# A minibinder along the strand edge of a TonB C-terminal domain

The surface this binder covered was an exposed β-strand near the target's C-terminus, together with a neighboring proline-rich loop and the start of a helix. The target was a TonB C-terminal domain-containing protein from Alphaproteobacteria, and the binder was a 67-residue minibinder. However plausible they look, all structures and binding effects here were computed, not measured.

Target sequence: MKRITLLCAALTLAGCIARGDPAASVAMACPVPVEASILPQPEYPRTEAREGYEDSCLVRFDVDRSGAPVNLDTRCTYKAFAESAEVAMKTARFDKRLARKLPAGAQCASYPISYELTG

Starting binder: QDLERASPIVVVVLLDDGTTYNFVFPRDRLDDASAEAAIRSQPLSPETRERLRRALRRLIERRRRAA

In the starting model, the binder's first strand paired with target Pro112 through Thr118, its second strand lay beside target Leu39 and Pro42, and its third helix reached target Glu54 and Glu116 through Thr118. Each design was built on, and compared with, the best so far, called the incumbent. Residues belong to the binder unless marked as the target's.

## The paired strands and their flanks

What happened to predicted binding with p.Leu15Ser + p.Asn22Phe + p.Leu59Asn was that it fell sharply. The leucines had rested against target Thr118 and Glu116, and Asn22 had hydrogen-bonded to the backbone of target Pro42. Making the packing groups polar and the polar group greasy may have spoiled both kinds of contact, but no reliable pose emerged.

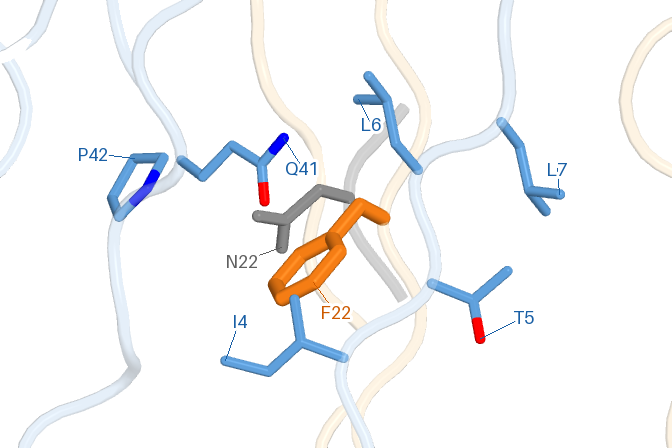
p.Asn22Phe overlaid on the earlier pose near target Gln41 and Pro42, with the old side chain gray, the new one orange and target residues blue. In every panel, a dashed line is a polar contact in that particular model; the text follows the consensus of the predictions, so the two can differ.

When placed in the incumbent, p.Ala6Gly + p.Val11Ile left predicted binding about where it was. The pose shifted and position 6 lost its faint contact with target Cys16 and Ile17, while Ile11, like valine, only grazed target Ser114 and Glu116. The starting design stayed.

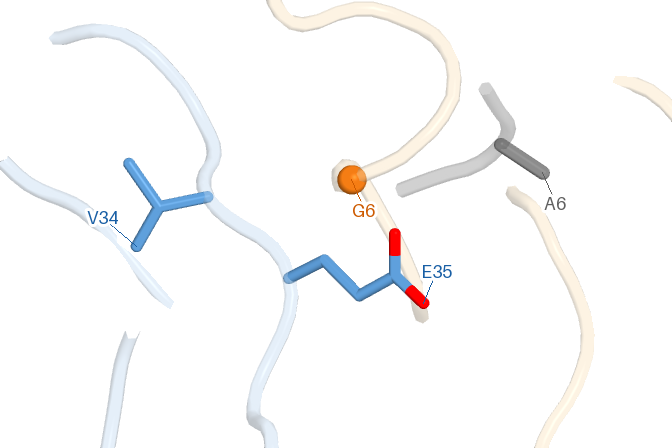
p.Ala6Gly near target Val34 and Glu35, with the old binder overlaid on the new pose.

The set p.Val11Phe + p.Leu14Lys + p.Arg27Lys underperformed the incumbent in the predictions. Leu14 had sat against target Tyr44, Ala49 and Leu117, and Arg27 against target Pro112. That largely nonpolar patch around position 14 probably suited a charged lysine poorly, though the new contacts were uncertain.

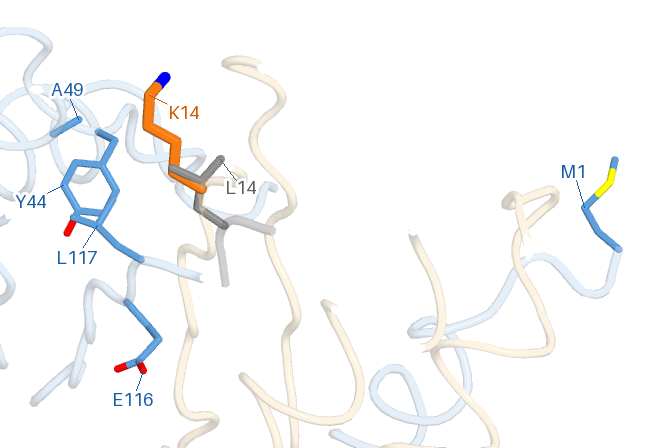
p.Leu14Lys with target Tyr44, Ala49 and Leu117.

For p.Gly18Phe + p.Asn22Met + p.Arg58Val, binding was expected to be weaker than the incumbent's. Gly18 had no regular partner, but Arg58 had formed a salt bridge with target Glu54 and a hydrogen bond to the backbone of target Leu117. The pose was unresolved, although neither valine nor methionine could have reproduced the original side-chain hydrogen bonds.

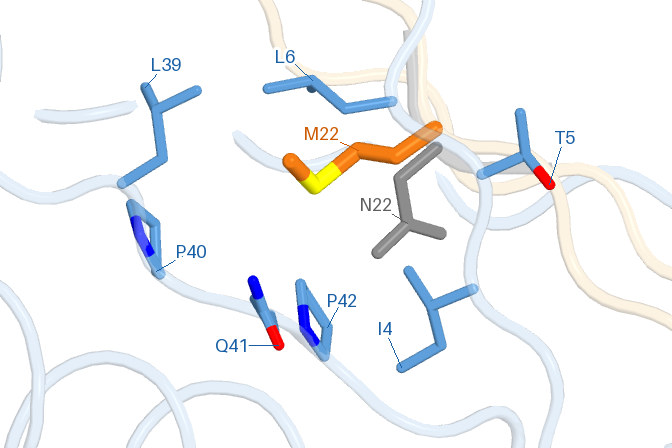
p.Asn22Met with target Leu39 through Pro42.

Here's what p.Phe23Trp + p.Val24Leu + p.Arg58Pro did to this binder: it lowered predicted affinity. Phe23 had made no lasting contact, while Val24 had leaned on target Leu39. Proline removed the arginine's charge and may have distorted the third helix, but there was no dependable model to check.

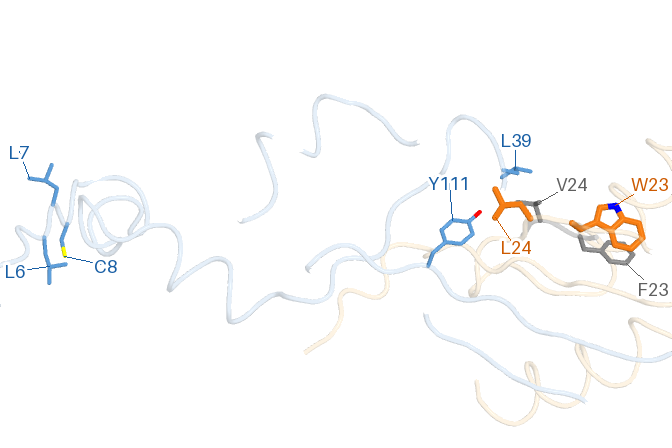
p.Val24Leu and p.Phe23Trp with target Leu39 and Tyr111.

With p.Leu15His + p.Asp16Asn + p.Phe23Thr, predicted binding went down, so the starting design remained the incumbent. Leu15 had lain against target Thr118, which Asp16 only brushed. Losing Phe23 might have weakened the binder's own fold; without a trustworthy pose, the contacts could not explain the result.

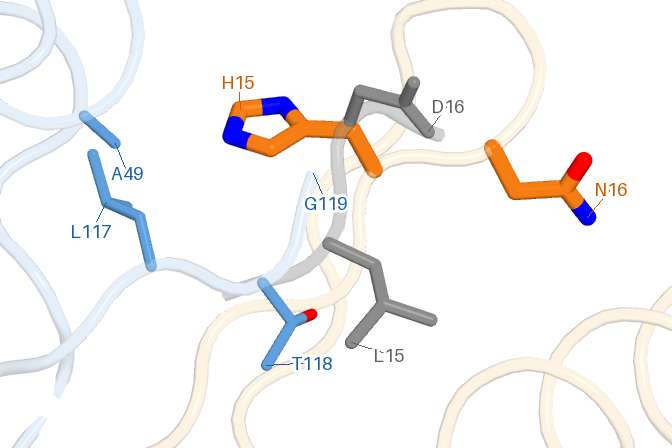
p.Leu15His and p.Asp16Asn with target Leu117, Thr118 and Gly119.

## The first strand's contact face and the third helix

Placed in the incumbent, p.Val10Ala + p.Val12Ala shifted predicted binding favorably, and both replacements were carried forward. Ala10 kept target Ile113 but gave up target Pro42 and Tyr111; Ala12 kept target Pro42 and Tyr115 but gave up target Tyr44. The backbone hydrogen bonds survived, and in the shifted pose Arg27 bonded to target Ser110. Valine usually suits a strand better than alanine, so the gain suggested that smaller side chains let these strands seat more comfortably.

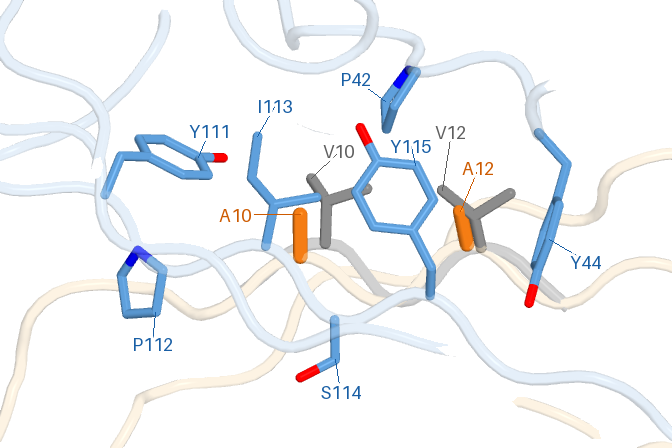
p.Val10Ala and p.Val12Ala with target Pro42, Tyr44 and Tyr111 through Tyr115.

The set p.Leu14Ala + p.Asp16Pro + p.Thr19Arg far outperformed the incumbent in the predictions and took its place. Ala14 let go of target Leu117 but retained target Tyr44 and the backbone pairing with target Glu116 and Thr118. Pro16 only skimmed target Thr118, and Arg19 found no steady partner. As the binder moved, Arg27 lost its contacts with target Ser110 and Pro112, while Thr20 reached target Glu43 and the backbone of target Tyr44. Less bulk at 14 may have let the second strand approach, though proline could also have stiffened the turn.

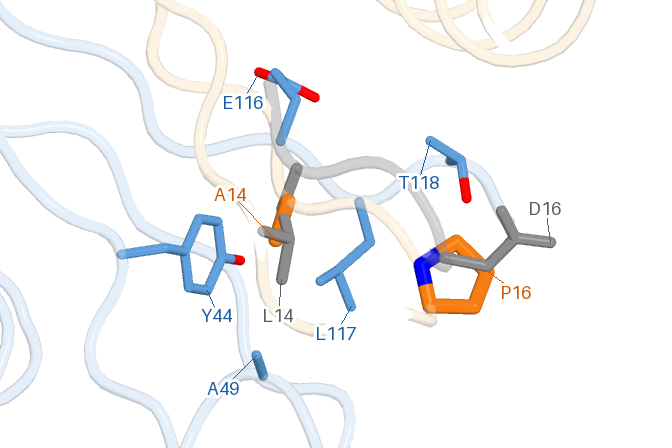
p.Leu14Ala and p.Asp16Pro with target Tyr44, Ala49 and Glu116 through Thr118.

For p.Ala10Tyr + p.Ala12Ser + p.Arg58Asn, binding was expected to be much weaker than the incumbent's. Tyr10 added target Pro40 and Tyr111, and Ser12 brought a polar group beside target Pro42 and Tyr115. However, the shorter Asn58 reached neither target Glu54 nor Leu117, and Thr20 lost its new contacts. Crowding at 10 and losing the helix's anchor were both plausible causes.

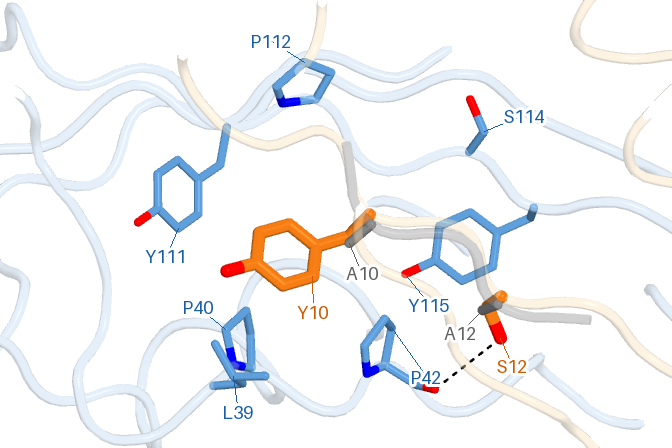
p.Ala10Tyr and p.Ala12Ser with target Pro40, Pro42, Tyr111 and Tyr115.

Here's what p.Val11Leu + p.Ala55Gln + p.Arg58Trp did: it greatly lowered predicted affinity. The binder adopted a different pose, with Leu11 still against target Glu116 and position 55 moving from target Thr118 to Gly119. Trp58 merely grazed target Thr118, suggesting that aromatic bulk was no substitute for arginine's salt bridge and hydrogen bond.

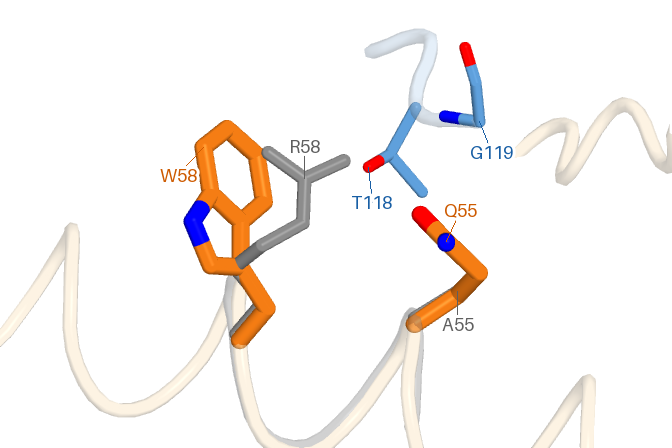
p.Arg58Trp and p.Ala55Gln near target Thr118 and Gly119, with the old binder overlaid on the new pose.

## Along the target's proline-rich loop

What happened to predicted binding with p.Thr20Asn + p.Leu52Ile was that it rose, making this the incumbent. Asn20 kept the hydrogen bond to the backbone of target Tyr44 while shedding threonine's packing, and Ile52 came just within reach of target Thr118. The pose shifted so that Arg5 paired with the backbone of target Val34, and Ser7 met target Val34 and Ser110. The local contacts did not explain the gain, and neither replacement was tested alone.

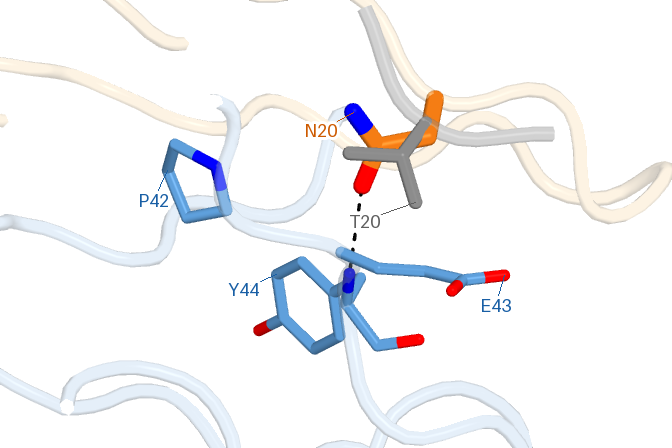
p.Thr20Asn with target Pro42, Glu43 and Tyr44.

When placed in the incumbent, p.Ala6Gly + p.Ile9Val + p.Ser34Gly shifted predicted binding unfavorably. Val9 still met target Pro112, position 6 remained marginal, and position 34 stayed off the interface. Arg5 and Ser7 lost their hold on target Val34. Glycines in the first and second helices may have loosened the fold.

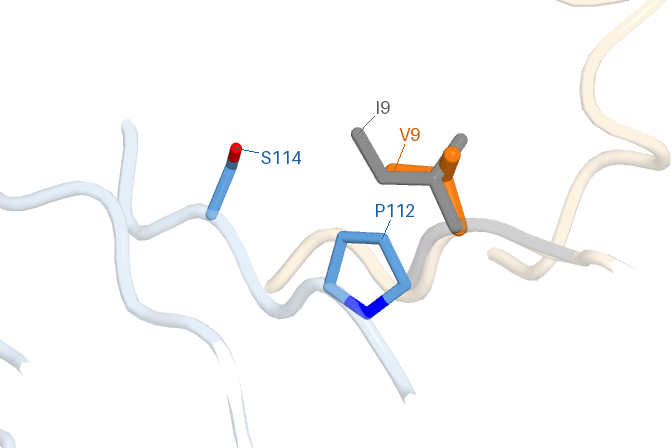
p.Ile9Val with target Pro112 and Ser114.

The set p.Arg5Trp + p.Val11Glu + p.Arg27Met fell far short of the incumbent in predicted binding. Arg5 had engaged target Pro31, Pro33 and Val34, Val11 had touched target Ser114, and Arg27 had hydrogen-bonded to target Ser110. No convincing pose emerged, but methionine lacked arginine's donor groups, and Glu11 might have repelled target Glu116.

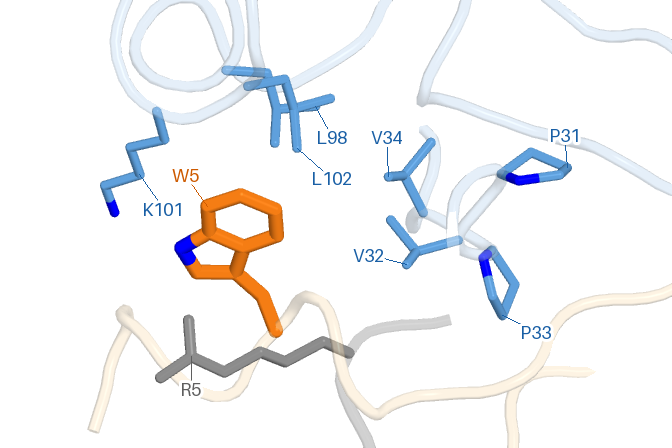
p.Arg5Trp with target Pro31 through Val34.

For p.Asn22Glu + p.Ile52Glu, binding was expected to be far weaker than the incumbent's. Asn22 had hydrogen-bonded to target Gln41 and the backbone of target Pro42, whose carbonyl needs a donor that glutamate's side chain lacks. Ile52 had hardly met the target, so a charge there may have disturbed the binder itself. The variant could not be placed reliably.

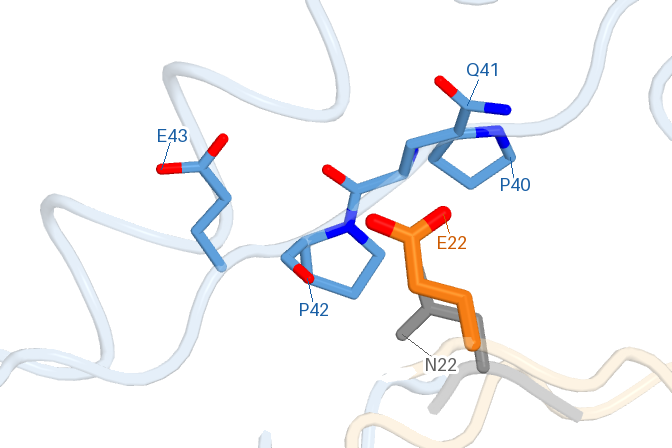
p.Asn22Glu with target Pro40 through Glu43.

## Around the target's tyrosines and strand edge

Here's what p.Pro8Ala + p.Ala14Val + p.Val24Leu did to this binder: it cut predicted affinity sharply. Ala8 lost proline's contact with target Tyr111, Leu24 stayed against target Leu39, and Val14 added target Ala49 and Leu117. Arg5 and Ser7 again released target Val34. Extra bulk on the strands or a floppier loop could have been responsible.

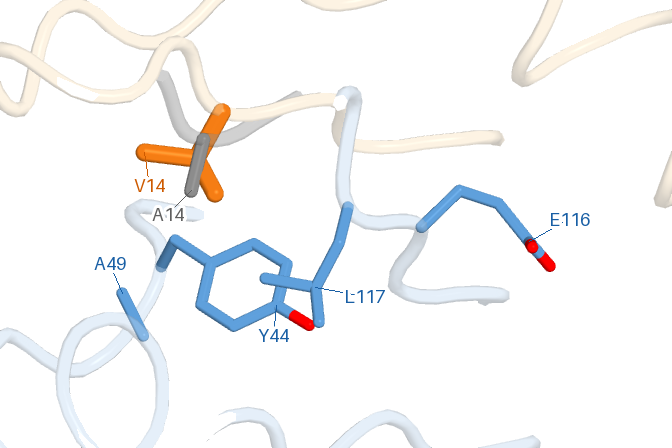
p.Ala14Val with target Tyr44, Ala49 and Leu117.

With p.Ala14Tyr + p.Ala55Arg, predicted binding went down steeply. Yet Tyr14 added target Arg46, Ala49 and Leu117, and Arg55 formed salt bridges with target Glu54 and Glu116, where alanine had simply rested on target Thr118. Arg5 and Ser7 lost contacts at the far end. The larger side chains may have touched more of the target while worsening the overall fit.

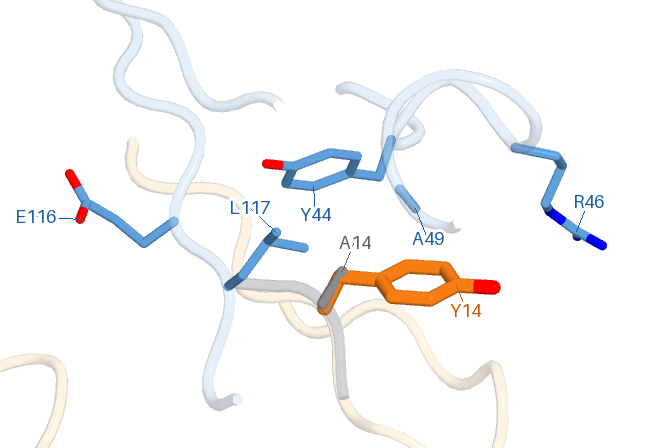
p.Ala14Tyr with target Tyr44, Arg46, Ala49 and Leu117.

Placed in the incumbent, p.Ala12Val + p.Arg51Ser + p.Ala55Met moved predicted binding unfavorably. Val12 regained target Tyr44 and Met55 added target Glu116, but Ser51 lost arginine's hydrogen bond to the backbone of target Gly119. This fitted a preference for small residues at 12 and 55, although the missing bond could also have mattered.

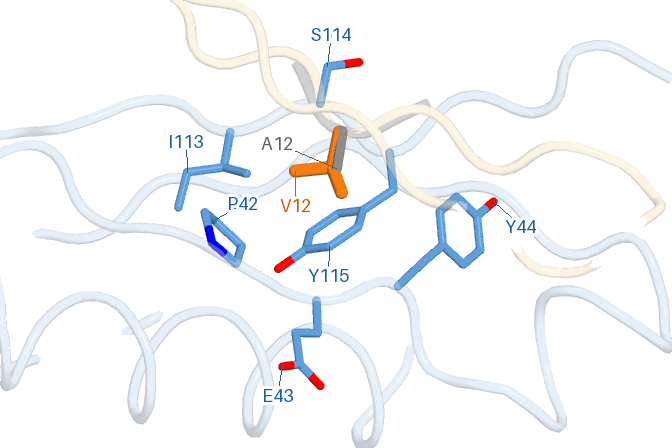
p.Ala12Val with target Pro42, Tyr44 and Tyr115.

The set p.Arg27Tyr + p.Ala55Ile + p.Arg62Gly underperformed the incumbent by a wide predicted margin. Tyr27 left target Ser110 and Pro112 for target Pro33, and Ile55 added target Glu116. Gly62 lost the salt bridge to that glutamate and may have weakened the helix. Arg58 picked up the bridge, apparently without making up the difference.

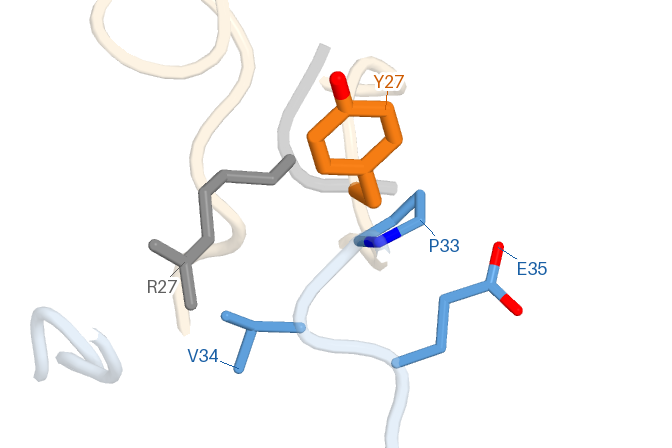
p.Arg27Tyr near target Pro33, Val34 and Glu35, with the old binder overlaid on the new pose.

For p.Ile9Val + p.Val24Ala + p.Asp28Gly, binding was expected to be stronger than the incumbent's, and all three were kept. Val9 and Ala24 held target Pro112 and Leu39 with less bulk, while position 28 still had no steady partner. Ser7, Pro8 and Val11 gained target Pro33, Glu35 and Glu116, respectively. Val9 had also appeared in a losing design, so a closer fit at 24 or a freer loop at 28 seemed likelier explanations. The contacts with target Val34 vanished here too, so their loss alone could not explain the earlier declines.

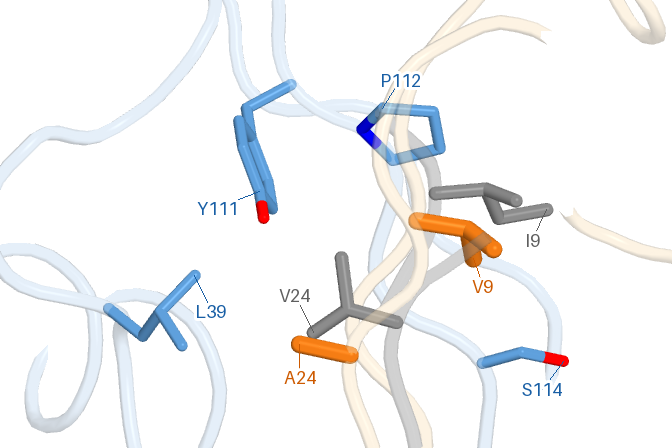
p.Ile9Val and p.Val24Ala with target Leu39, Tyr111, Pro112 and Ser114.

## The whole interface

That last design was the best overall, with a confidently modelled interface and far better predicted binding than the start. It carried p.Ile9Val + p.Val10Ala + p.Val12Ala + p.Leu14Ala + p.Asp16Pro + p.Thr19Arg + p.Thr20Asn + p.Val24Ala + p.Asp28Gly + p.Leu52Ile.

Final binder: QDLERASPVAVAVALPDGRNYNFAFPRGRLDDASAEAAIRSQPLSPETRERIRRALRRLIERRRRAA

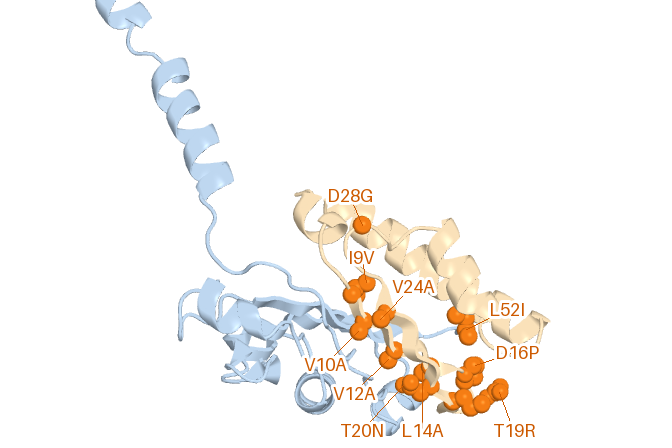
The final complex, with the target pale blue, the binder pale orange and side chains that differ from the start as orange spheres.

The predictions favored a binder strand paired through its backbone with target Pro112, Ser114, Glu116 and Thr118, presenting alanines at 10, 12 and 14 to the target's tyrosine- and proline-lined surface. On the second strand, they favored asparagines at 20 and 22 for the backbone of target Tyr44 and Pro42, and a small nonpolar residue at 24 against target Leu39. Pro8, Val9, Leu15 and Arg27 covered the ends of the site. On the third helix, the favored arrangement was Ala55 against target Thr118, Leu59 against target Ser114 and Glu116, and arginines at 51, 58 and 62 reaching target Gly119, Leu117 and Glu116, respectively.

Because replacements always came in groups, each positional preference remained an inference. With that limit, the predictions argued against enlarging 10, 12, 14, 24 or 55, replacing Asn22, Arg27 or Arg58, or accepting a bulkier side chain just because it touched more of the target.